Reading an antibody interface on a Bacillaceae ABM domain

A leucine on one strand of the target lay against a cluster of aromatic side chains from the antibody, in a site otherwise rich in glutamates. The target was an ABM domain-containing protein from Bacillaceae, and the binder was an antibody Fv made of heavy and light variable domains. Every structure and outcome described here was computed, and none was measured.

Target sequence: MFVVNASFETEKKFEERLKQKAKKNKTEIEEAKGNLSFECWKKDSADKVEYIFVSKWEEKQFFQAWISREEHVNEHKEANKKKTKAFSEAMEIKKTLRFYEAVEEDILS

Starting antibody: VH: QVQLVQSGAEVKKPGASVKVSCKAFGYTFTSNFIHWVRQAPGQGLEWVGWIYPWLGGTRYAQKFQGRVTMTRDTSISTAYMELSRLRSDDTAVYYCARRREFPHTYLDSWGQGTMVTVSS VL: DIQMTQSPSSVSASVGDRVTIACQASQYINNDLNWYQQRPGKAPQLLIYAASNLQSGVPSRFSGSGSGTDFTLTINSLQPEDFATYYCQQSIRSRWTFGGGTKLEIK

Predicted complex (target, then binder):
């Protein structure tokens, strides 16, 4: 089992954008071949908010296939958004990815 | 040899719940999926959902979301499907079937089926 | 949800005939399509996985083809035991869907 921890940290004024990203990712990830689960965790601090997307996959290659499709879609969307972004302030997000393999239960017993 | 043995036929009234069991033999229960598929009399196959016994993770068809619950007991290699708020159109044979872990994306072993009849 | 449409819903044929059954997906599913056979009174059995791969023990008179949205199951030289209902099923998503089935009857 392959586990992905994706952290997104931004200023609190942009939290609604992280909520919408979480809702969209949940829907898309849960439809993806090989996905076992999706969870979203939140951490508040004085001036920042962090959303952590934890997804579990049957195998690494299912995550790689999903993320490759997402990157292609995002490249197309970013090209369109550059034309409209001339009127709005850019949101800064600190993104961190960490990857894990689950330790089997019989090893932990 | 892989075998899935289901619980016996059930007769229920509308509004009740039913819980069907599926006991697995001949393979590592926790490393394989159990899918549930139903078939109303004279009708086609309808996918209900899957459970992954290691985590207990589930995925349900949209139609059944909120009415179906899939569980397992790994100590006796048994999966369960519970359907609540039964209606007459829930009358069907309910199958459990095994899907192996990657790279397998198909149902290679099926239970004998459990007839659930919902009538007043 | 991905809708799977089978045609025809039923077909009458004679032993020795060649039969073709169609399955169409409402959106692109690559080759993530399985075919199942269900004989009367029996649980379904896997025939073909990933559009064209025969399951172990399935006779070579069965074949599958197609990719994307359009798929076919072909039975060459129909045998008495082939009179059954056939279902296609997509596995490209975490949530699966079956076709409505094609009943193959003896003429």
């Amino acid at each position: 089992m392959f586990v992905v921890n994706a952290s997104f940290e931004t200023e609190k004024k942009f939290e609604e954008r992280l909520k919408q990203k979480a809702k969209k990712n949940k829907t898309e990830i849960e439809e993806a071949k090989g996905n076992l689960s999706f969870e979203c965790w939140k951490k508040d601090s004085a001036d920042k908010v962090e959303y952590i997307f934890v997804s579990k996959w049957e195998e690494k290659q299912f995550f790689q296939a999903w993320i490759s499709r997402e990157e292609h879609v995002n490249e197309h969307k970013e090209a369109n958004k550059k034309k409209t972004k001339a009127f709005s302030e850019a949101m800064e997000i600190k993104k961190t990815l960490r990857f894990y393999e689950a330790v089997e239960e019989d090893i932990l017993s | 040899q892989v075998q899935l043995v289901q619980s016996g036929a059930e007769v229920k009234k509308p509004g009740a719940s039913v819980k069907v069991s599926c006991k697995a033999f001949g393979y590592t229960f926790t490393s394989n999926f159990i899918h549930w598929v139903r078939q109303a009399p004279g009708q086609g196959l309808e996918w209900v959902g899957w459970i992954y016994p290691w985590l207990g993770g589930t995925r349900y068809a949209q139609k059944f979301q909120g009415r179906v619950t899939m569980t397992r007991d790994t100590s006796i290699s048994t999966a369960y499907m519970e359907l609540s708020r039964l209606r007459s159109d829930d009358t069907a044979v309910y199958y459990c079937a095994r899907r192996r872990e990657f790279p397998h994306t198909y149902l290679d072993s099926w239970g004998q089926g459990t007839m659930v009849t919902v009538s007043s | 949800d991905i809708q799977m449409t089978q045609s025809p819903s039923s077909v009458s044929a004679s032993v020795g005939d060649r039969v073709t059954i169609a399955c169409q997906a409402s959106q692109y599913i690559n080759n993530d399509l399985n075919w199942y056979q269900q004989r009367p009174g029996k649980a379904p059995q896997l025939l073909i996985y990933a559009a064209s791969n025969l399951q172990s023990g399935v006779p070579s008179r069965f074949s599958g083809s197609g990719s994307g949205t359009d798929f076919t199951l072909t039975i060459n030289s129909l045998q008495p035991e082939d009179f059954a209902t056939y279902y296609c099923q997509q596995s490209i998503r975490s949530r699966w869907t079956f076709g409505g089935g094609t009943k193959l009857e003896i003429k």

Residues are numbered sequentially along each chain, not by an antibody convention. In the starting model, heavy Phe33, Trp50 and Tyr52 surrounded that leucine, target Leu36, while the light chain faced target Glu31 and Lys33. Each round mutated the parent, meaning the best design so far, and was compared with it.

Round 1 made the mutation heavy W54F in CDR-H2, where the tryptophan rested against target Met1 and Glu104. The variant ranked about level with the parent, which was kept. Phenylalanine only grazed target Met1 and Glu105, suggesting that the broader contact of the indole ring added little.

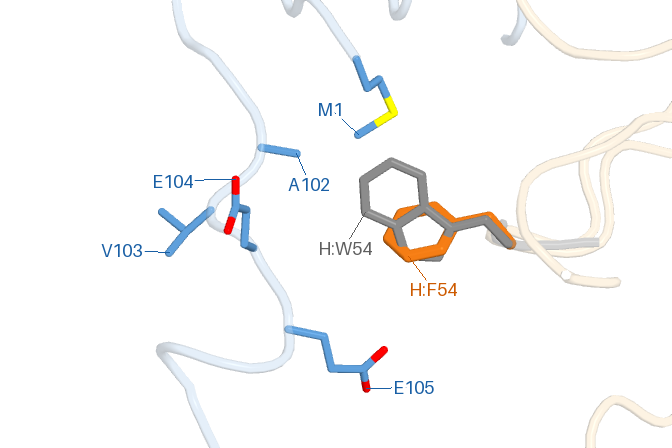
Heavy W54F near target Met1, Glu104 and Glu105, with the old side chain in gray, the new one in orange and target residues in blue. Dashes in these pictures mark polar contacts in a single prediction; some don't hold up in repeat predictions, and the text doesn't count them.

Round 2 introduced light S94R in CDR-L3. The serine lay against target Glu31, and their backbones shared a hydrogen bond. Predicted binding was far weaker, and the complex could not be modelled with confidence. A long arginine may not fit where two backbones approach so closely.

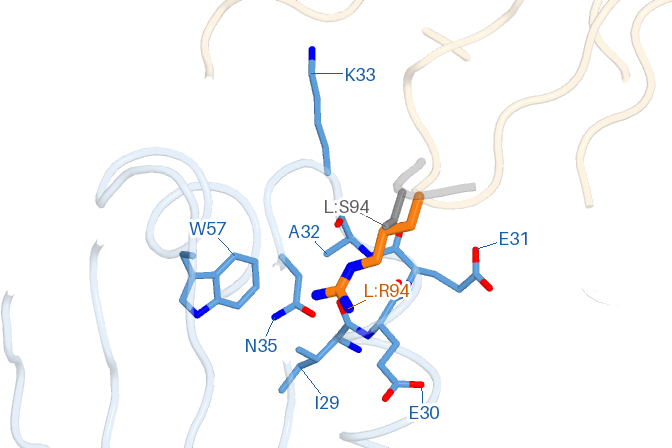
Light S94R laid onto the parent's pose, with target Glu30, Glu31, Lys33 and Asn35.

Round 3 combined heavy Y52L and R99L. The tyrosine had covered target Leu36, and the arginine, in CDR-H3, had formed a salt bridge with target Glu58. The pair scored far below the parent and gave no reliable binding geometry. Leucine supplies neither an aromatic face nor a charge, so either loss, or both, could have been responsible.

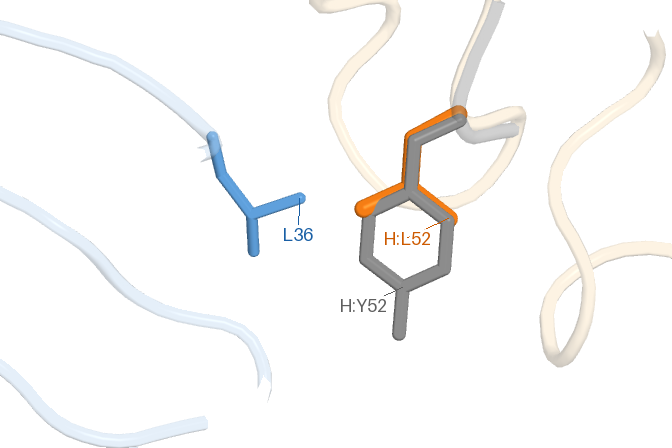
Heavy Y52L superimposed on the parent's pose beside target Leu36.

In round 4, heavy E101R reversed the charge of a CDR-H3 residue that had no consistent contact with the target. The mutation was predicted to boost binding, and the variant became the parent. The arginine merely brushed target Glu58, but contacts appeared elsewhere: heavy Trp54 met target Glu105, the backbone of heavy Phe102 hydrogen-bonded to target Glu58, and light Arg93 formed a salt bridge with target Glu31. Charges act at a distance, so the likely benefit was an exchange of repulsion for attraction near an acidic surface.

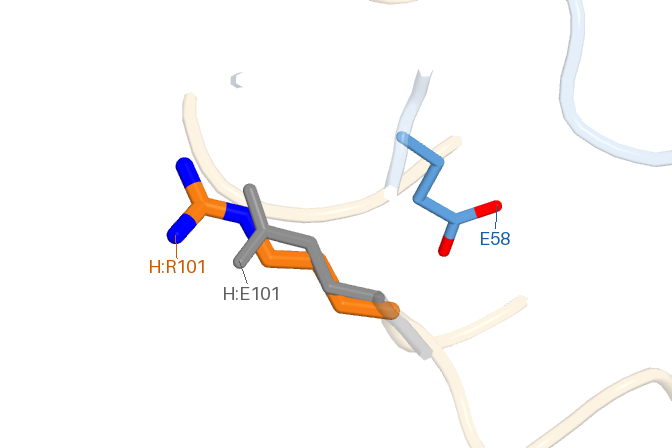
Heavy E101R beside target Glu58.

Round 5 tested heavy F33K in CDR-H1, replacing a ring that touched target Leu36 and Glu58. The variant ranked far lower, and its placement on the target was uncertain. Although lysine could in principle pair with the glutamate, it was probably a poor substitute for a flat, nonpolar surface against the leucine.

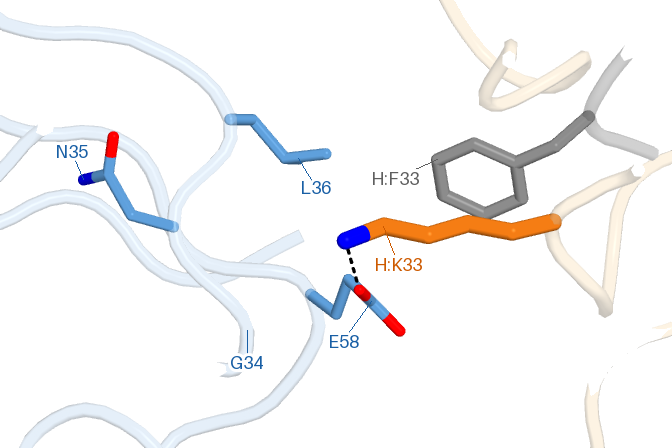
Heavy F33K with target Gly34, Asn35, Leu36 and Glu58.

Round 6 removed a side chain through heavy F102G. Besides its backbone bond to target Glu58, the phenylalanine lay across target Glu59, Gln61 and Phe62. Predicted binding hardly changed, and the parent stayed. Glycine skimmed target Glu58 and Phe62, and the contacts that heavy Trp54 and light Arg93 had gained in round 4 disappeared. However, the backbone of heavy Pro103 acquired a hydrogen bond to target Lys33, so an adjustment of the loop may have offset the lost packing.

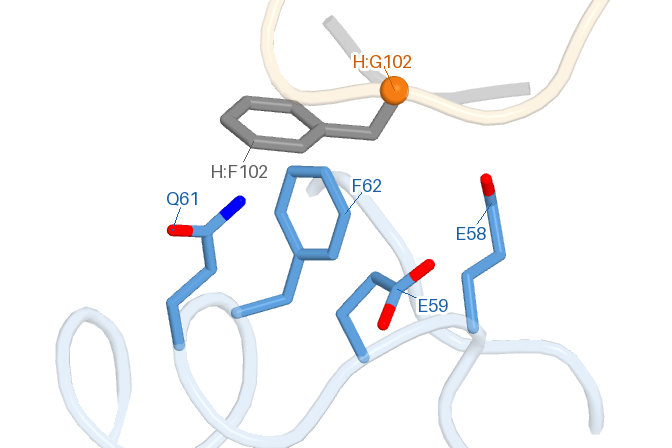
Heavy F102G with target Glu58, Glu59, Gln61 and Phe62.

Round 7 repeated light S94R on the parent carrying heavy Arg101, in which the serine still bonded to target Glu31 through its backbone. Again the variant scored far below the parent and yielded no trustworthy complex. The altered charge in CDR-H3 apparently could not compensate for arginine here.

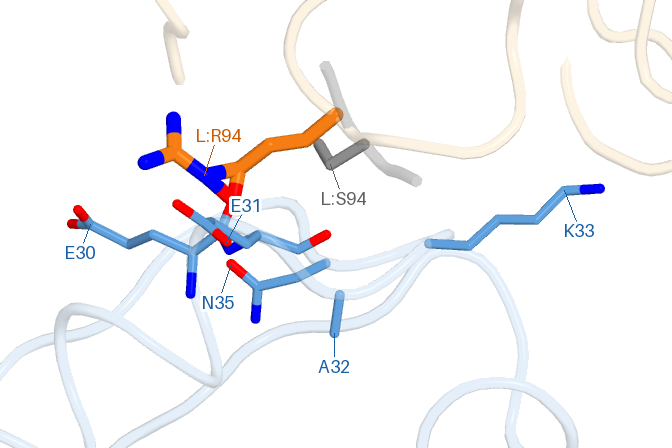
Light S94R with target Glu30, Glu31, Ala32, Lys33 and Asn35.

In round 8, light I92A shortened a CDR-L3 side chain that only just reached target Lys33. This variant ranked higher and was carried forward. Alanine made equally marginal contact, and the salt bridge between light Arg93 and target Glu31 was lost. The contacts did not explain the gain.

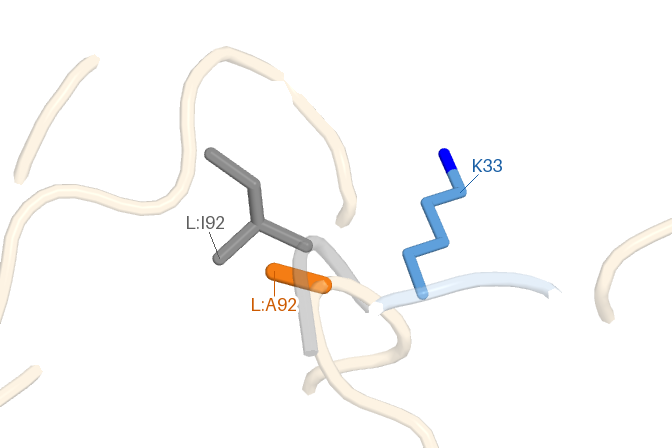
Light I92A beside target Lys33.

Round 9 paired heavy G57A and R59F in CDR-H2. The glycine had faint contact with target Leu36. The arginine lay along target Glu30 and hydrogen-bonded to target Asn35 and to the backbones of target Glu30 and Leu36. Together the mutations were predicted to diminish binding greatly. Alanine still grazed the leucine and phenylalanine still met the glutamate, but the arginine's hydrogen bonds were gone. New bonds from light Ser94 to the backbones of target Glu30 and Ala32 evidently did not make up for the changes, whose separate effects were unresolved.

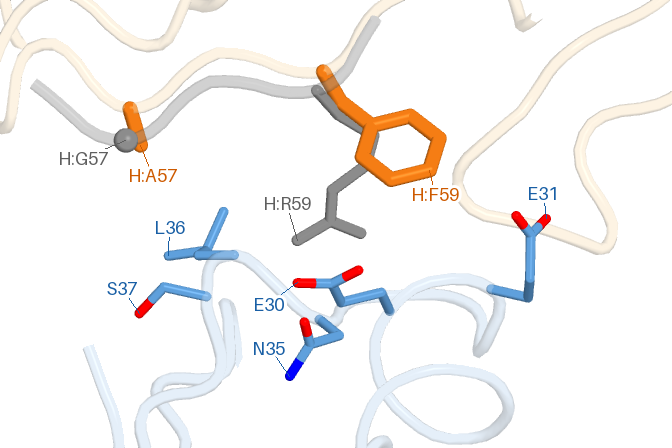
Heavy G57A and R59F with target Glu30, Asn35 and Leu36.

Round 10 made light S94V. In this parent, the serine hydrogen-bonded to the backbone of target Asn35 in addition to its backbone link with target Glu31. Predicted binding was weaker. Valine rested on the glutamate but made neither bond, and heavy Arg59 lost its bond to target Leu36, which heavy Leu55 now touched. A branched side chain without a hydroxyl probably disturbed the close polar fit.

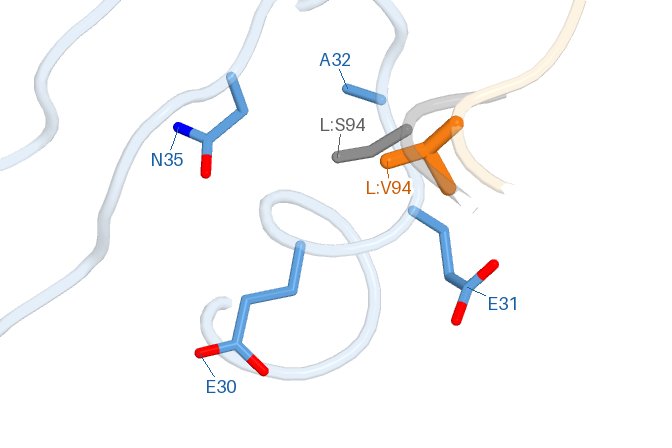
Light S94V with target Glu30, Glu31, Ala32 and Asn35.

Round 11 brought together heavy F102N and light R93N. The phenylalanine spanned target Glu59, Gln61 and Phe62 and bonded through its backbone to target Glu58, whereas the arginine now only skirted target Glu31 and Lys33. The variant scored below the parent. Heavy Asn102 hydrogen-bonded to target Glu59 and still touched target Phe62, light Asn93 stayed peripheral, and light Ser94 gained a bond to the backbone of target Glu30. Losing a positive charge near an acidic site was one plausible cost, but neither mutation was tested alone.

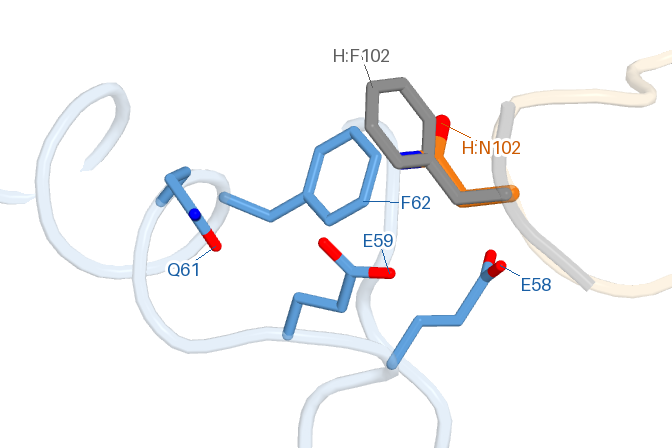
Heavy F102N with target Glu58, Glu59, Gln61 and Phe62.

In round 12, heavy F102P replaced the same ring over target Glu59, Gln61 and Phe62. The ranking was essentially unchanged, so the parent was retained. Proline, which has no backbone amide hydrogen, lacked the bond to target Glu58 but nestled against target Glu58, Glu59 and Phe62. That both proline and glycine were tolerated suggested the aromatic ring was dispensable.

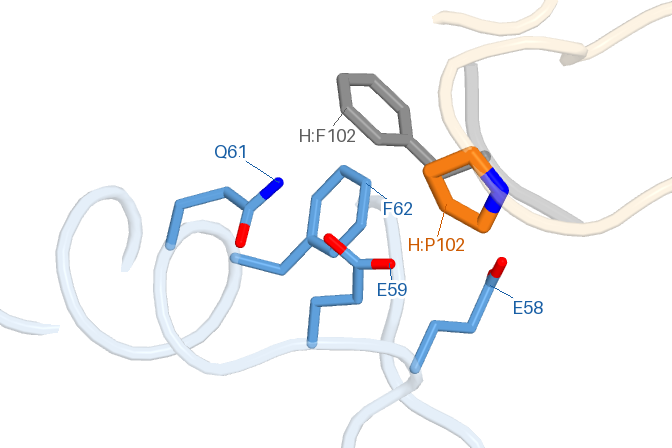
Heavy P102 after the F102P mutation, with target Glu58, Glu59, Gln61 and Phe62.

Round 13 combined heavy F33I and W54K. The phenylalanine had contacted target Leu36 and Glu58, and the tryptophan target Met1, Ala102 and Glu104. This pair ranked lower than the parent. Isoleucine scarcely reached the ring's former partners, and lysine only brushed target Glu104. Heavy Phe102 lost its backbone bond to target Glu58, while light Asp32 settled against target Lys33. Rounds 1 and 5 made the loss of heavy Phe33 the likelier cause, without proving it.

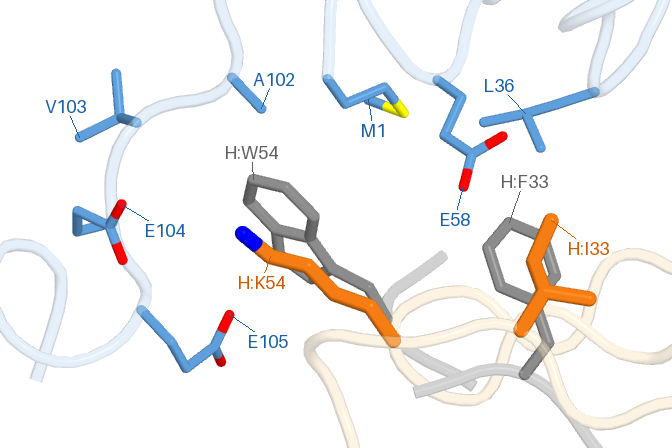
Heavy F33I and W54K with target Met1, Leu36, Glu58 and Glu104.

Round 14 introduced light S94E at the serine that bonded to the backbones of target Glu31 and Asn35. Predicted binding became far weaker. Glutamate made only glancing contacts from target Glu30 to Asn35, and heavy Arg59 lost its bond to target Leu36. Elsewhere, heavy Leu55 met target Leu36, heavy Phe102 met target Glu58, and heavy Arg101 formed a salt bridge with target Glu104. Since both charges had fared badly in place of the serine, size and lost hydrogen bonding were a better explanation than repulsion alone.

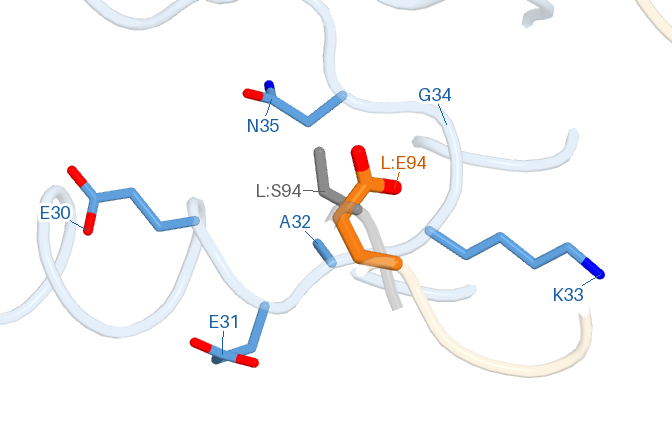
Light S94E beside the target segment from Glu30 to Asn35.

Round 15 joined heavy W54K and F102G, removing the rings that covered target Met1, Ala102 and Glu104 and target Glu59, Gln61 and Phe62, respectively. The variant scored on a par with the parent and was not adopted. Lysine formed a salt bridge with target Glu104, and glycine kept a trace of contact with target Phe62. Heavy Arg101 bonded to the backbone of target Glu58, and the backbone of heavy Pro103 to target Lys33. Polar contacts may have replaced the lost packing, and the tolerance of lysine cast further suspicion on heavy F33I in round 13.

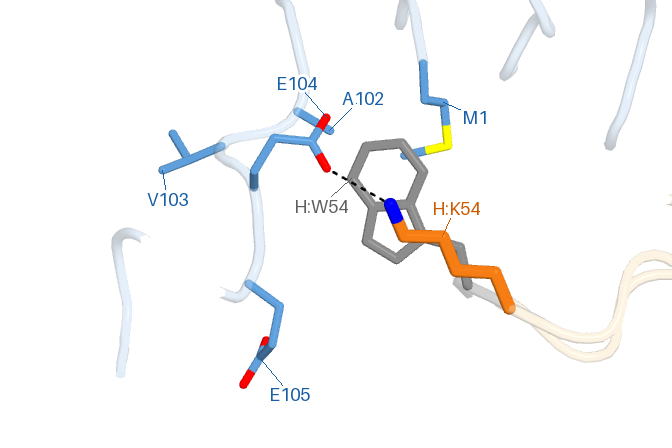
Heavy W54K with target Met1 and Ala102 through Glu105.

In round 16, heavy F102Y added a hydroxyl to the ring lying on target Glu59, Gln61 and Phe62. Predicted binding was about the same, and the parent stood. Tyrosine preserved the old contacts and also leaned on target Glu58, while heavy Arg101 formed a salt bridge with target Glu104. These extra contacts seemed to add little, perhaps because polar groups give up water to pair.

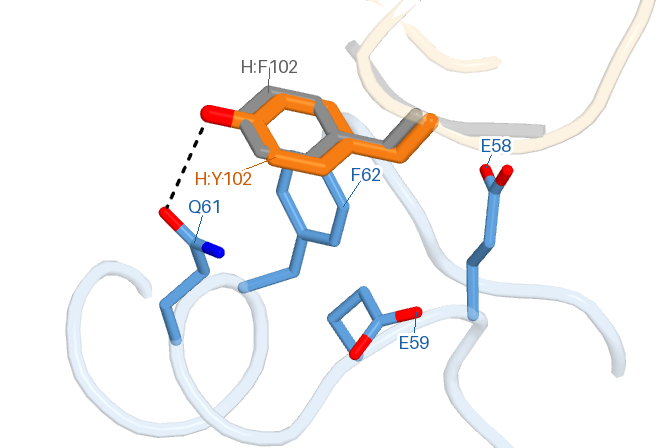
Heavy F102Y with target Glu58, Glu59, Gln61 and Phe62.

Round 17 made heavy R59L, replacing the arginine that bonded to target Asn35 and the backbones of target Glu30 and Leu36. The mutation was predicted to diminish binding sharply. Leucine retained only a slight touch on target Glu30. With heavy Gly57 intact this time, the result pointed to the guanidinium group's hydrogen bonds, which neither leucine nor phenylalanine can provide.

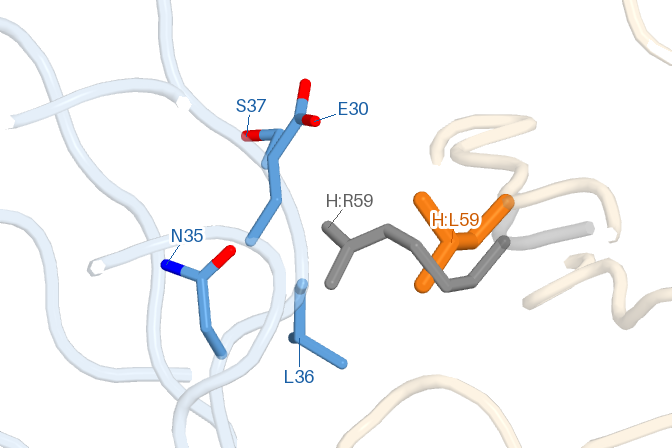
Heavy R59L with target Glu30, Asn35, Leu36 and Ser37.

Round 18 combined heavy F102G and T105H in CDR-H3. The phenylalanine covered target Glu59, Gln61 and Phe62, while the threonine hardly reached target Lys33. The variant scored above the parent and replaced it. Histidine pressed against target Lys33 and Phe62 and hydrogen-bonded to target Glu58, to which the glycine backbone also remained bonded. Heavy Arg101 lay against that glutamate and bonded to its backbone, and the backbone of heavy Pro103 bonded to target Lys33. Glycine had been neutral in earlier rounds, so the gain probably involved histidine, although it was never tested alone and may have needed the room that glycine left.

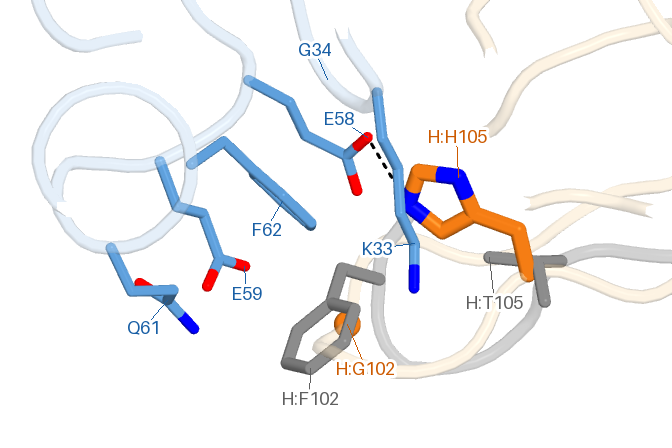
Heavy F102G and T105H with target Lys33, Glu58 and Phe62.

The best design overall therefore carried heavy E101R, F102G and T105H together with light I92A. It ranked far higher than the starting antibody, and its interface was predicted with moderate confidence.

Final antibody: VH: QVQLVQSGAEVKKPGASVKVSCKAFGYTFTSNFIHWVRQAPGQGLEWVGWIYPWLGGTRYAQKFQGRVTMTRDTSISTAYMELSRLRSDDTAVYYCARRRRGPHHYLDSWGQGTMVTVSS VL: DIQMTQSPSSVSASVGDRVTIACQASQYINNDLNWYQQRPGKAPQLLIYAASNLQSGVPSRFSGSGSGTDFTLTINSLQPEDFATYYCQQSARSRWTFGGGTKLEIK

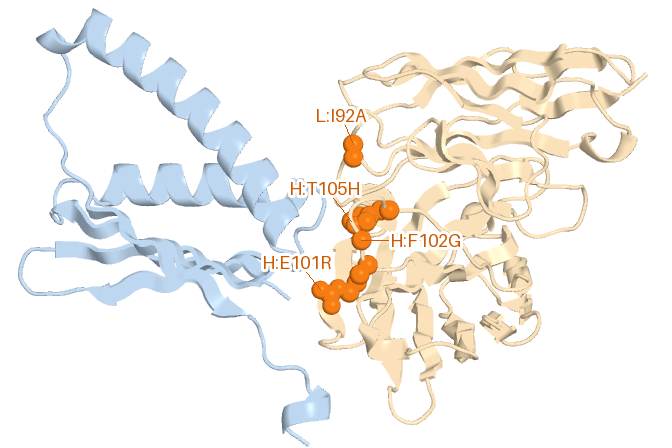
The whole final complex, with the target in pale blue, the antibody in pale orange and the side chains that differ from the start as orange spheres.

The predictions favored a binder that gripped the stretch from target Glu30 to Leu36 with aromatic packing and precise hydrogen bonds. Heavy Phe33, Trp50 and Tyr52 supplied the rings around the leucine, though Trp50 was never varied and Tyr52 only in a pair. Heavy Arg59 reached the target backbone, and the small, polar light Ser94 allowed backbone to meet backbone. Light Asp32, also untested, paired with target Lys33.

Around target Glu58 and Glu59, the predictions favored a positively charged CDR-H3. In the final model, heavy Arg99 and Arg101 formed salt bridges with these glutamates, respectively, and heavy His105, accompanied by Gly102, added packing and hydrogen bonding. Heavy positions 54 and 102 accepted quite different side chains, and alanine was preferred to isoleucine at light position 92. The changes to avoid were loss of the ring at heavy position 33, a hydrophobic residue at heavy position 59, a return to glutamate at heavy position 101, and a bulkier replacement for light Ser94.